Student: This site on a CSD domain-containing protein exposes aromatic rings among charged side chains. How can a minibinder cover a greasy patch while also suiting its polar rim?

The target sequence is: MPTGKVKFYDDEKGFGFISSDDGQEVFLHASALPAGAVVKAGSRLEFGIADGKRGAQALSVRVLEAPPSLVKLKRKSADDMAIIVEDLVKLLDGIGANLRRGKYPDRAHGAKIAAVLRRVADDLDA

The starting binder is: SRARRRRGRRLFRVFAMAADLYEDEEEVEEVVEIFREVFREEGLGDIFEEEVREFLRERRRRRQ

Folding the sequences together gives this model.
Amino acid sequence: MPTGKVKFYDDEKGFGFISSDDGQEVFLHASALPAGAVVKAGSRLEFGIADGKRGAQALSVRVLEAPPSLVKLKRKSADDMAIIVEDLVKLLDGIGANLRRGKYPDRAHGAKIAAVLRRVADDLDA
Amino acid sequence: SRARRRRGRRLFRVFAMAADLYEDEEEVEEVVEIFREVFREEGLGDIFEEEVREFLRERRRRRQ
């Protein structure tokens, strides 16, 4: 099946387009997305193409996983989660020590910490 | 160039499909503005401006 990247997607209007790997510009309507799917510029998709009188339109869209470093994985094994939680405890302990001295992490470090916390929360809540 | 015009026409069909989702001229104008910027970012702004006037004229004629 064809694959490509979302070049543009407007959530409010419910449309966008895909630049297929073979160089086509393919219309993407929200109705072609699986229920609950979220896409944005840069998302990789697998899709069918209906090539009608008006042009190429995406069908039966499946969102492809980004590399693991960019996509939150499905629920991890308990062993893997335990390792992550252990590392998180160490990280939070360091942050707590600095906070007791009146020091927040700088913005970049804080953003990284926040991303890890959100990811762990989502995995536990799954 | 010929390849550039070809890509511009493909992208214009995407615009046309988006615009055809709406009956209200105000909503269509919003789609026009969205795609004006999309075409500009792709280096195809001249092609969009060349094509969009005829598209809108034909659309209005069809609706009458």

Tutor: We can follow mutations, each made on the running best and compared with it. All structures and binding outcomes here are computed estimates, and none has been measured.

Student: Binder Ala18, in helix 1, rests against target Phe15. What does Ala18 to Trp do?

Tutor: It is predicted to be severely damaging. No reliable bound arrangement emerges, probably because an indole cannot fit where a methyl sits.

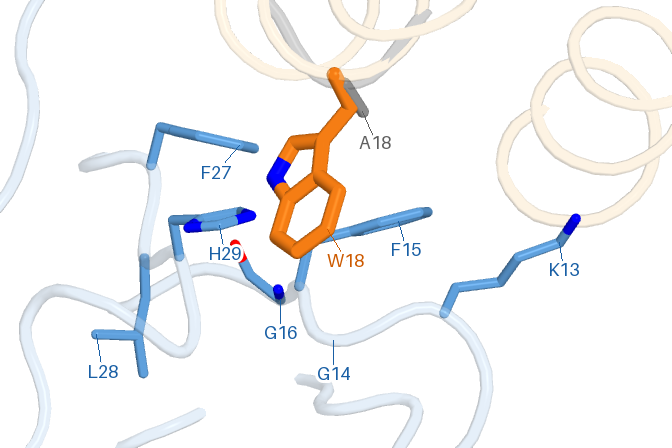
Ala18 to Trp is overlaid on the earlier pose, with the old side chain gray, the new one orange, and target residues including Phe15, Phe27 and His29 blue. Each close-up shows one of several predicted models, with close polar atoms joined by dashes; the text goes by what most predictions agree on, which may be fewer bonds.

Student: Binder Val32, in helix 2, has no consistent target contact. What about Val32 to Ile?

Tutor: Predicted binding is essentially unchanged. Ile also stays clear of the target, and the running best keeps Val.

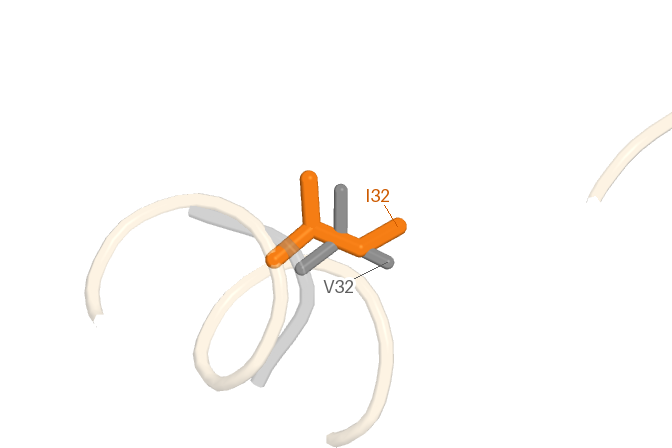
Val32 to Ile is shown, with no target residue near enough to draw.

Student: Its neighbor Val31 touches target Phe15. How does Val31 to Phe fare?

Tutor: This design is a far poorer predicted binder. Its placement is uncertain, but the added ring may crowd target Phe15.

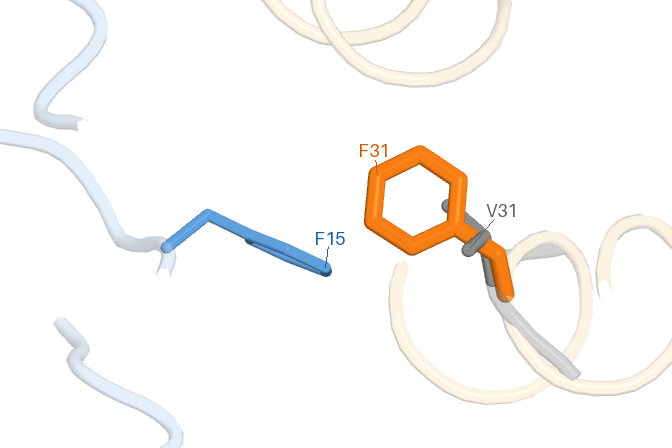
Val31 to Phe is overlaid on the earlier pose beside target Phe15.

Student: Binder Asp20, in helix 1, lies against target Arg54 in a salt bridge. And Asp20 to Glu?

Tutor: The mutation is predicted to be tolerated, without gain, and is not kept. Glu only grazes Arg54, while binder Arg13 gains contact with target Gly55, perhaps compensating.

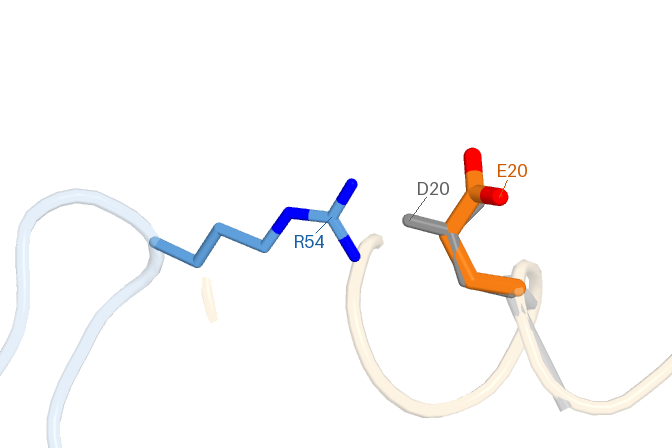
Asp20 to Glu is shown with target Arg54.

Student: Binder Leu21 contacts target Phe15 and His29, and the binder's loop residue Tyr22 hydrogen-bonds to the backbone of target Lys13. What of Leu21 to Ile with Tyr22 to His?

Tutor: Together they are predicted to impair binding, leaving no dependable pose. Ile branches earlier and His has a shorter reach, so either could disturb those contacts.

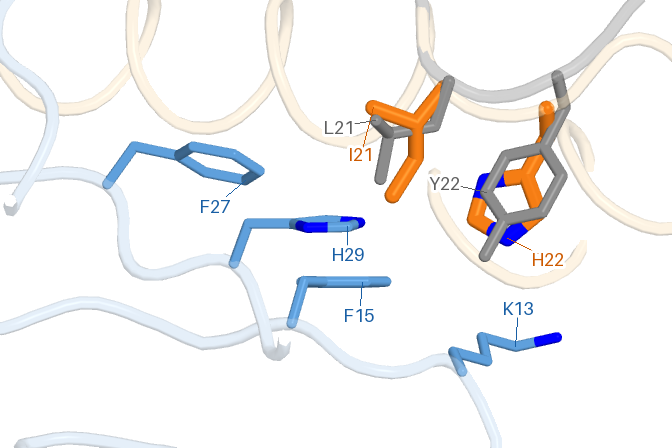
Leu21 to Ile and Tyr22 to His appear with target Lys13, Phe15, Phe27 and His29.

Student: Binder Val14, in helix 1, meets target Phe17, Glu25 and Phe27; binder Val38, in helix 2, meets target Phe8 and Phe17. Suppose we combine Val14 to Ala and Val38 to Lys?

Tutor: Predicted binding falls sharply, and the complex is poorly defined. Burying a lysine charge against aromatic rings is a plausible cause, though this design cannot separate the mutations.

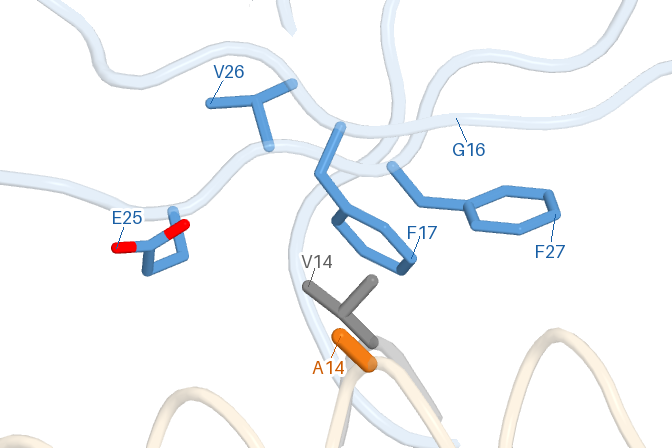
Val14 to Ala is shown near target Phe17, Glu25 and Phe27.

Student: Binder Glu30, in helix 2, touches target Lys13 and pairs with its charge. What follows from Glu30 to Trp?

Tutor: It is predicted to impair binding greatly. The binder has no settled position, possibly because a bulky neutral ring replaces the salt bridge.

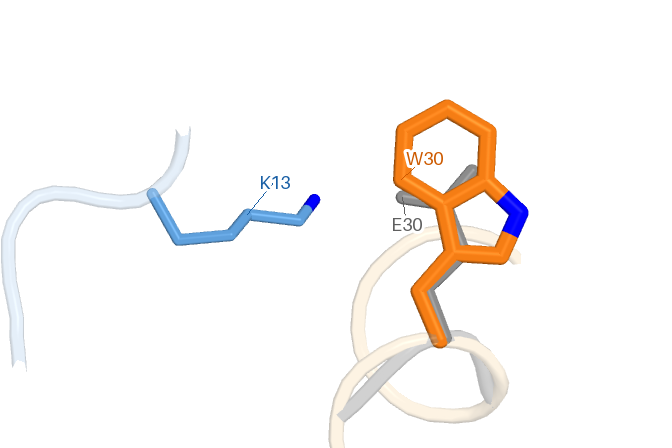
Glu30 to Trp is overlaid on the earlier pose beside target Lys13.

Student: Nearby, binder Glu27 only brushes that lysine. What about Glu27 to Tyr?

Tutor: This is predicted to be tolerated, with no clear advantage. Tyr lies against target Lys13, but binder Tyr22 loses its hydrogen bond there, so the effects may cancel. The starting design remains the running best.

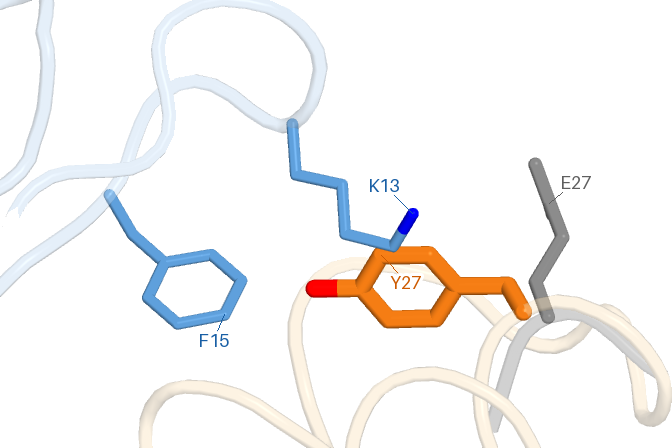
Glu27 to Tyr appears with target Lys13 and Phe15.

Student: Binder Ile34, in helix 2, contacts target Phe8. What if Ile34 to Glu accompanies Val14 to Arg, the position facing target Phe17, Glu25 and Phe27?

Tutor: The result is a much poorer predicted binder with no trustworthy pose. Both mutations bring charge to aromatic surface, where shedding water is probably costly.

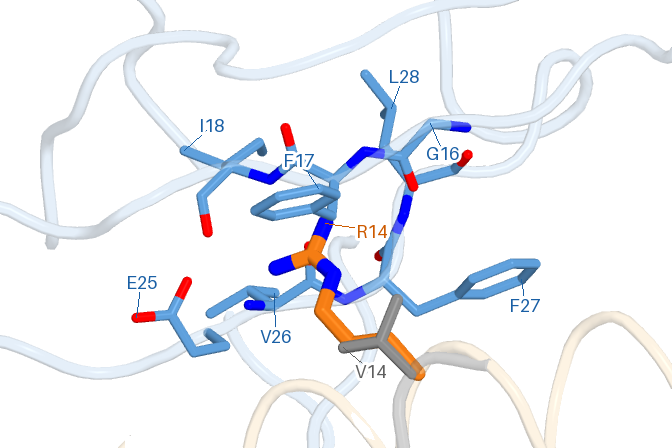
Val14 to Arg is overlaid on the earlier pose near target Phe17, Glu25 and Phe27.

Student: Binder Met17 spans target Phe27, Arg54 and Gly55, sharing that ring with binder Val14. How do Val14 to Phe and Met17 to Leu do together?

Tutor: The pair is predicted to be highly damaging, and the docking becomes uncertain. Phe may be too large, or Leu may lack methionine's flexible reach.

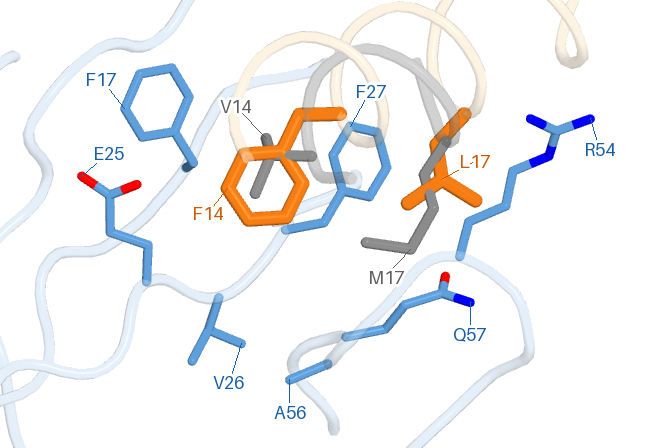
Val14 to Phe and Met17 to Leu appear near target Phe17, Glu25, Phe27 and Arg54.

Student: Binder Phe35, in helix 2, sits against target Phe15. What does Phe35 to Trp do?

Tutor: It is predicted to improve binding, and this design becomes the running best. Trp reaches target Phe8, Phe15 and Phe17, so its broader ring probably covers the patch more fully. Elsewhere, binder Arg7, Ile34 and Glu42 gain packing against target Glu25, Phe15 and Phe17 respectively, while binder Val14 and Glu30 lose theirs against target Phe17 and Lys13.

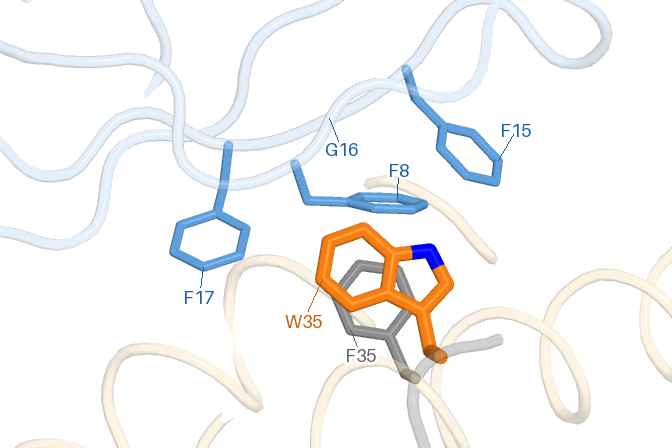
Phe35 to Trp is shown with target Phe8, Phe15 and Phe17.

Student: Binder Ile34 now touches target Phe8, Lys13 and Phe15. And Ile34 to Trp?

Tutor: That makes a far poorer predicted binder, which cannot be placed reliably. Ile likely fills the available space already.

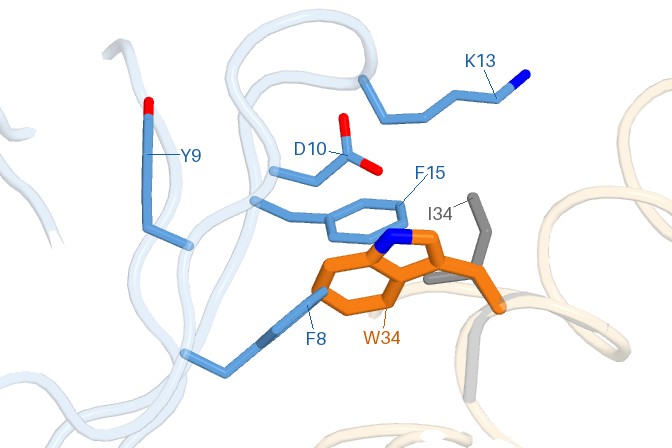
Ile34 to Trp is overlaid on the earlier pose near target Phe8, Lys13 and Phe15.

Student: Binder Arg10, in helix 1, hydrogen-bonds to the backbone of target Gly23 and leans on target Glu25. What about Arg10 to Glu?

Tutor: The mutation is predicted to be strongly advantageous and joins Trp35 in the running best. Glu lies against target Glu25 and hydrogen-bonds to its backbone. A carboxylate can accept a bond from a backbone NH, as arginine's side chain cannot, which may outweigh having like charges nearby.

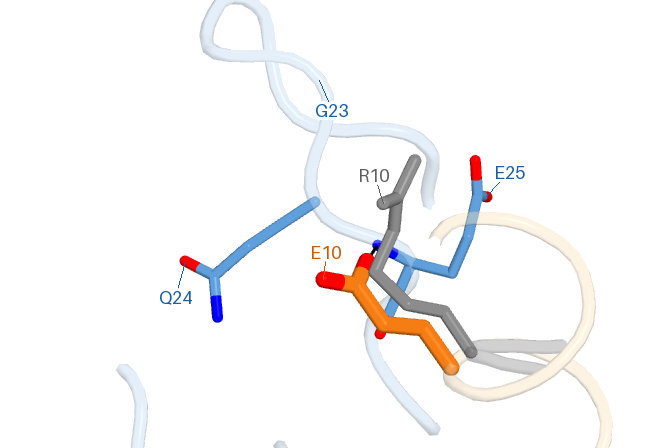
Arg10 to Glu appears with target Gly23, Gln24 and Glu25.

Student: Binder Val14 now contacts target Glu25, Val26 and Phe27, while binder Arg62, in helix 3, has no lasting target contact. What of Val14 to Ala with Arg62 to Asp?

Tutor: This is a better predicted binder, so both are carried forward. Ala14 touches just target Phe27, binder Ala18 now reaches that ring too, and Asp62 stays off the interface. The smaller residue may let the helix settle closer, or the reduced positive charge may help; neither mutation is isolated. The earlier loss with Ala14 may therefore reflect Lys38, although the surrounding binder has changed.

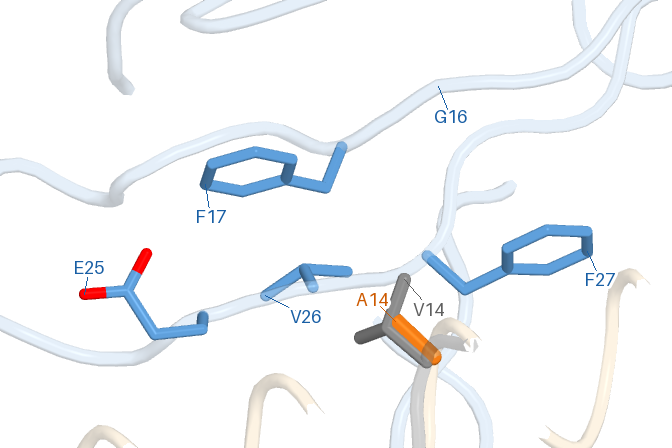
Val14 to Ala is shown near target Glu25, Val26 and Phe27.

Student: Binder Arg7, in helix 1, lies along target Glu25 in a salt bridge. How does Arg7 to Asn fare?

Tutor: It is predicted to impair binding severely, with no convincing complex. Short, neutral Asn presumably cannot replace that charge pair.

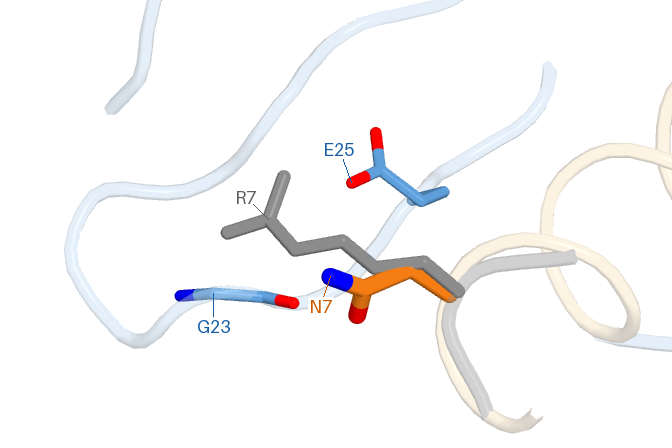
Arg7 to Asn is overlaid on the earlier pose beside target Gly23 and Glu25.

Student: Binder Val31 still touches target Phe15. What about Val31 to Leu?

Tutor: Though modest, the change is predicted to be very damaging, and the pose is unresolved. Since Phe also fares badly here, the space probably suits only a compact side chain.

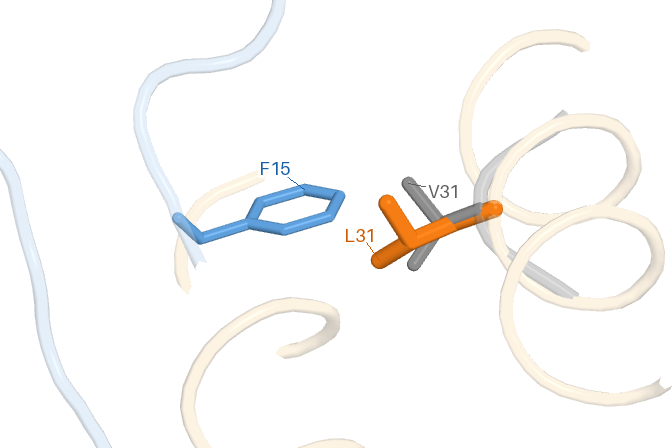
Val31 to Leu is overlaid on the earlier pose beside target Phe15.

Student: Which design is best overall?

Tutor: The one carrying Arg10 to Glu, Val14 to Ala, Phe35 to Trp and Arg62 to Asp. It is a far better predicted binder than the start, with a confidently modelled interface.

Its sequence is: SRARRRRGRELFRAFAMAADLYEDEEEVEEVVEIWREVFREEGLGDIFEEEVREFLRERRRDRQ

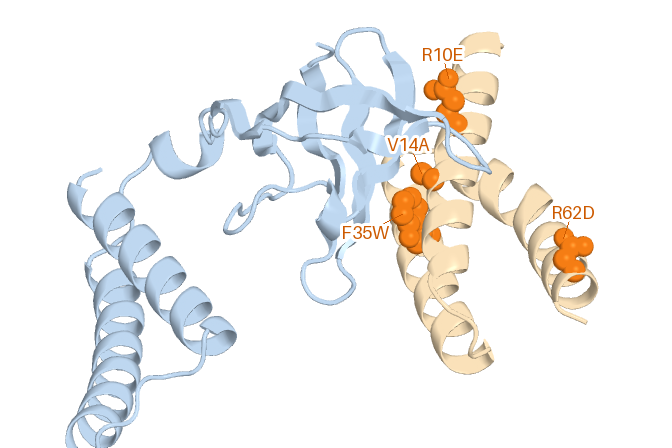
The final complex shows the target in pale blue and the binder in pale orange, with side chains that differ from the start as orange spheres.

Student: What does this target want from a binder?

Tutor: The predictions favor a closely fitted nonpolar face over target Phe8, Phe15, Phe17 and Phe27. On the binder, that means a broad ring at 35, which ends up against target Phe15 and Phe17, compact Ala14, Ala18 and Val31, and greasy Leu11, Met17, Ile34 and Val38.

At the rim, they favor a hydrogen-bond acceptor at binder position 10 for the backbone of target Glu25. Binder Arg7, Asp20, Glu30 and Glu42 pair with target Glu25, Arg54, Lys13 and Lys7 respectively, though Glu42 is never varied.

They argue against extra bulk at binder positions 18, 31 and 34, and against giving up the salt bridges at 7 and 30. Charges facing the aromatic patch also look unfavorable, although that evidence comes only from paired mutations.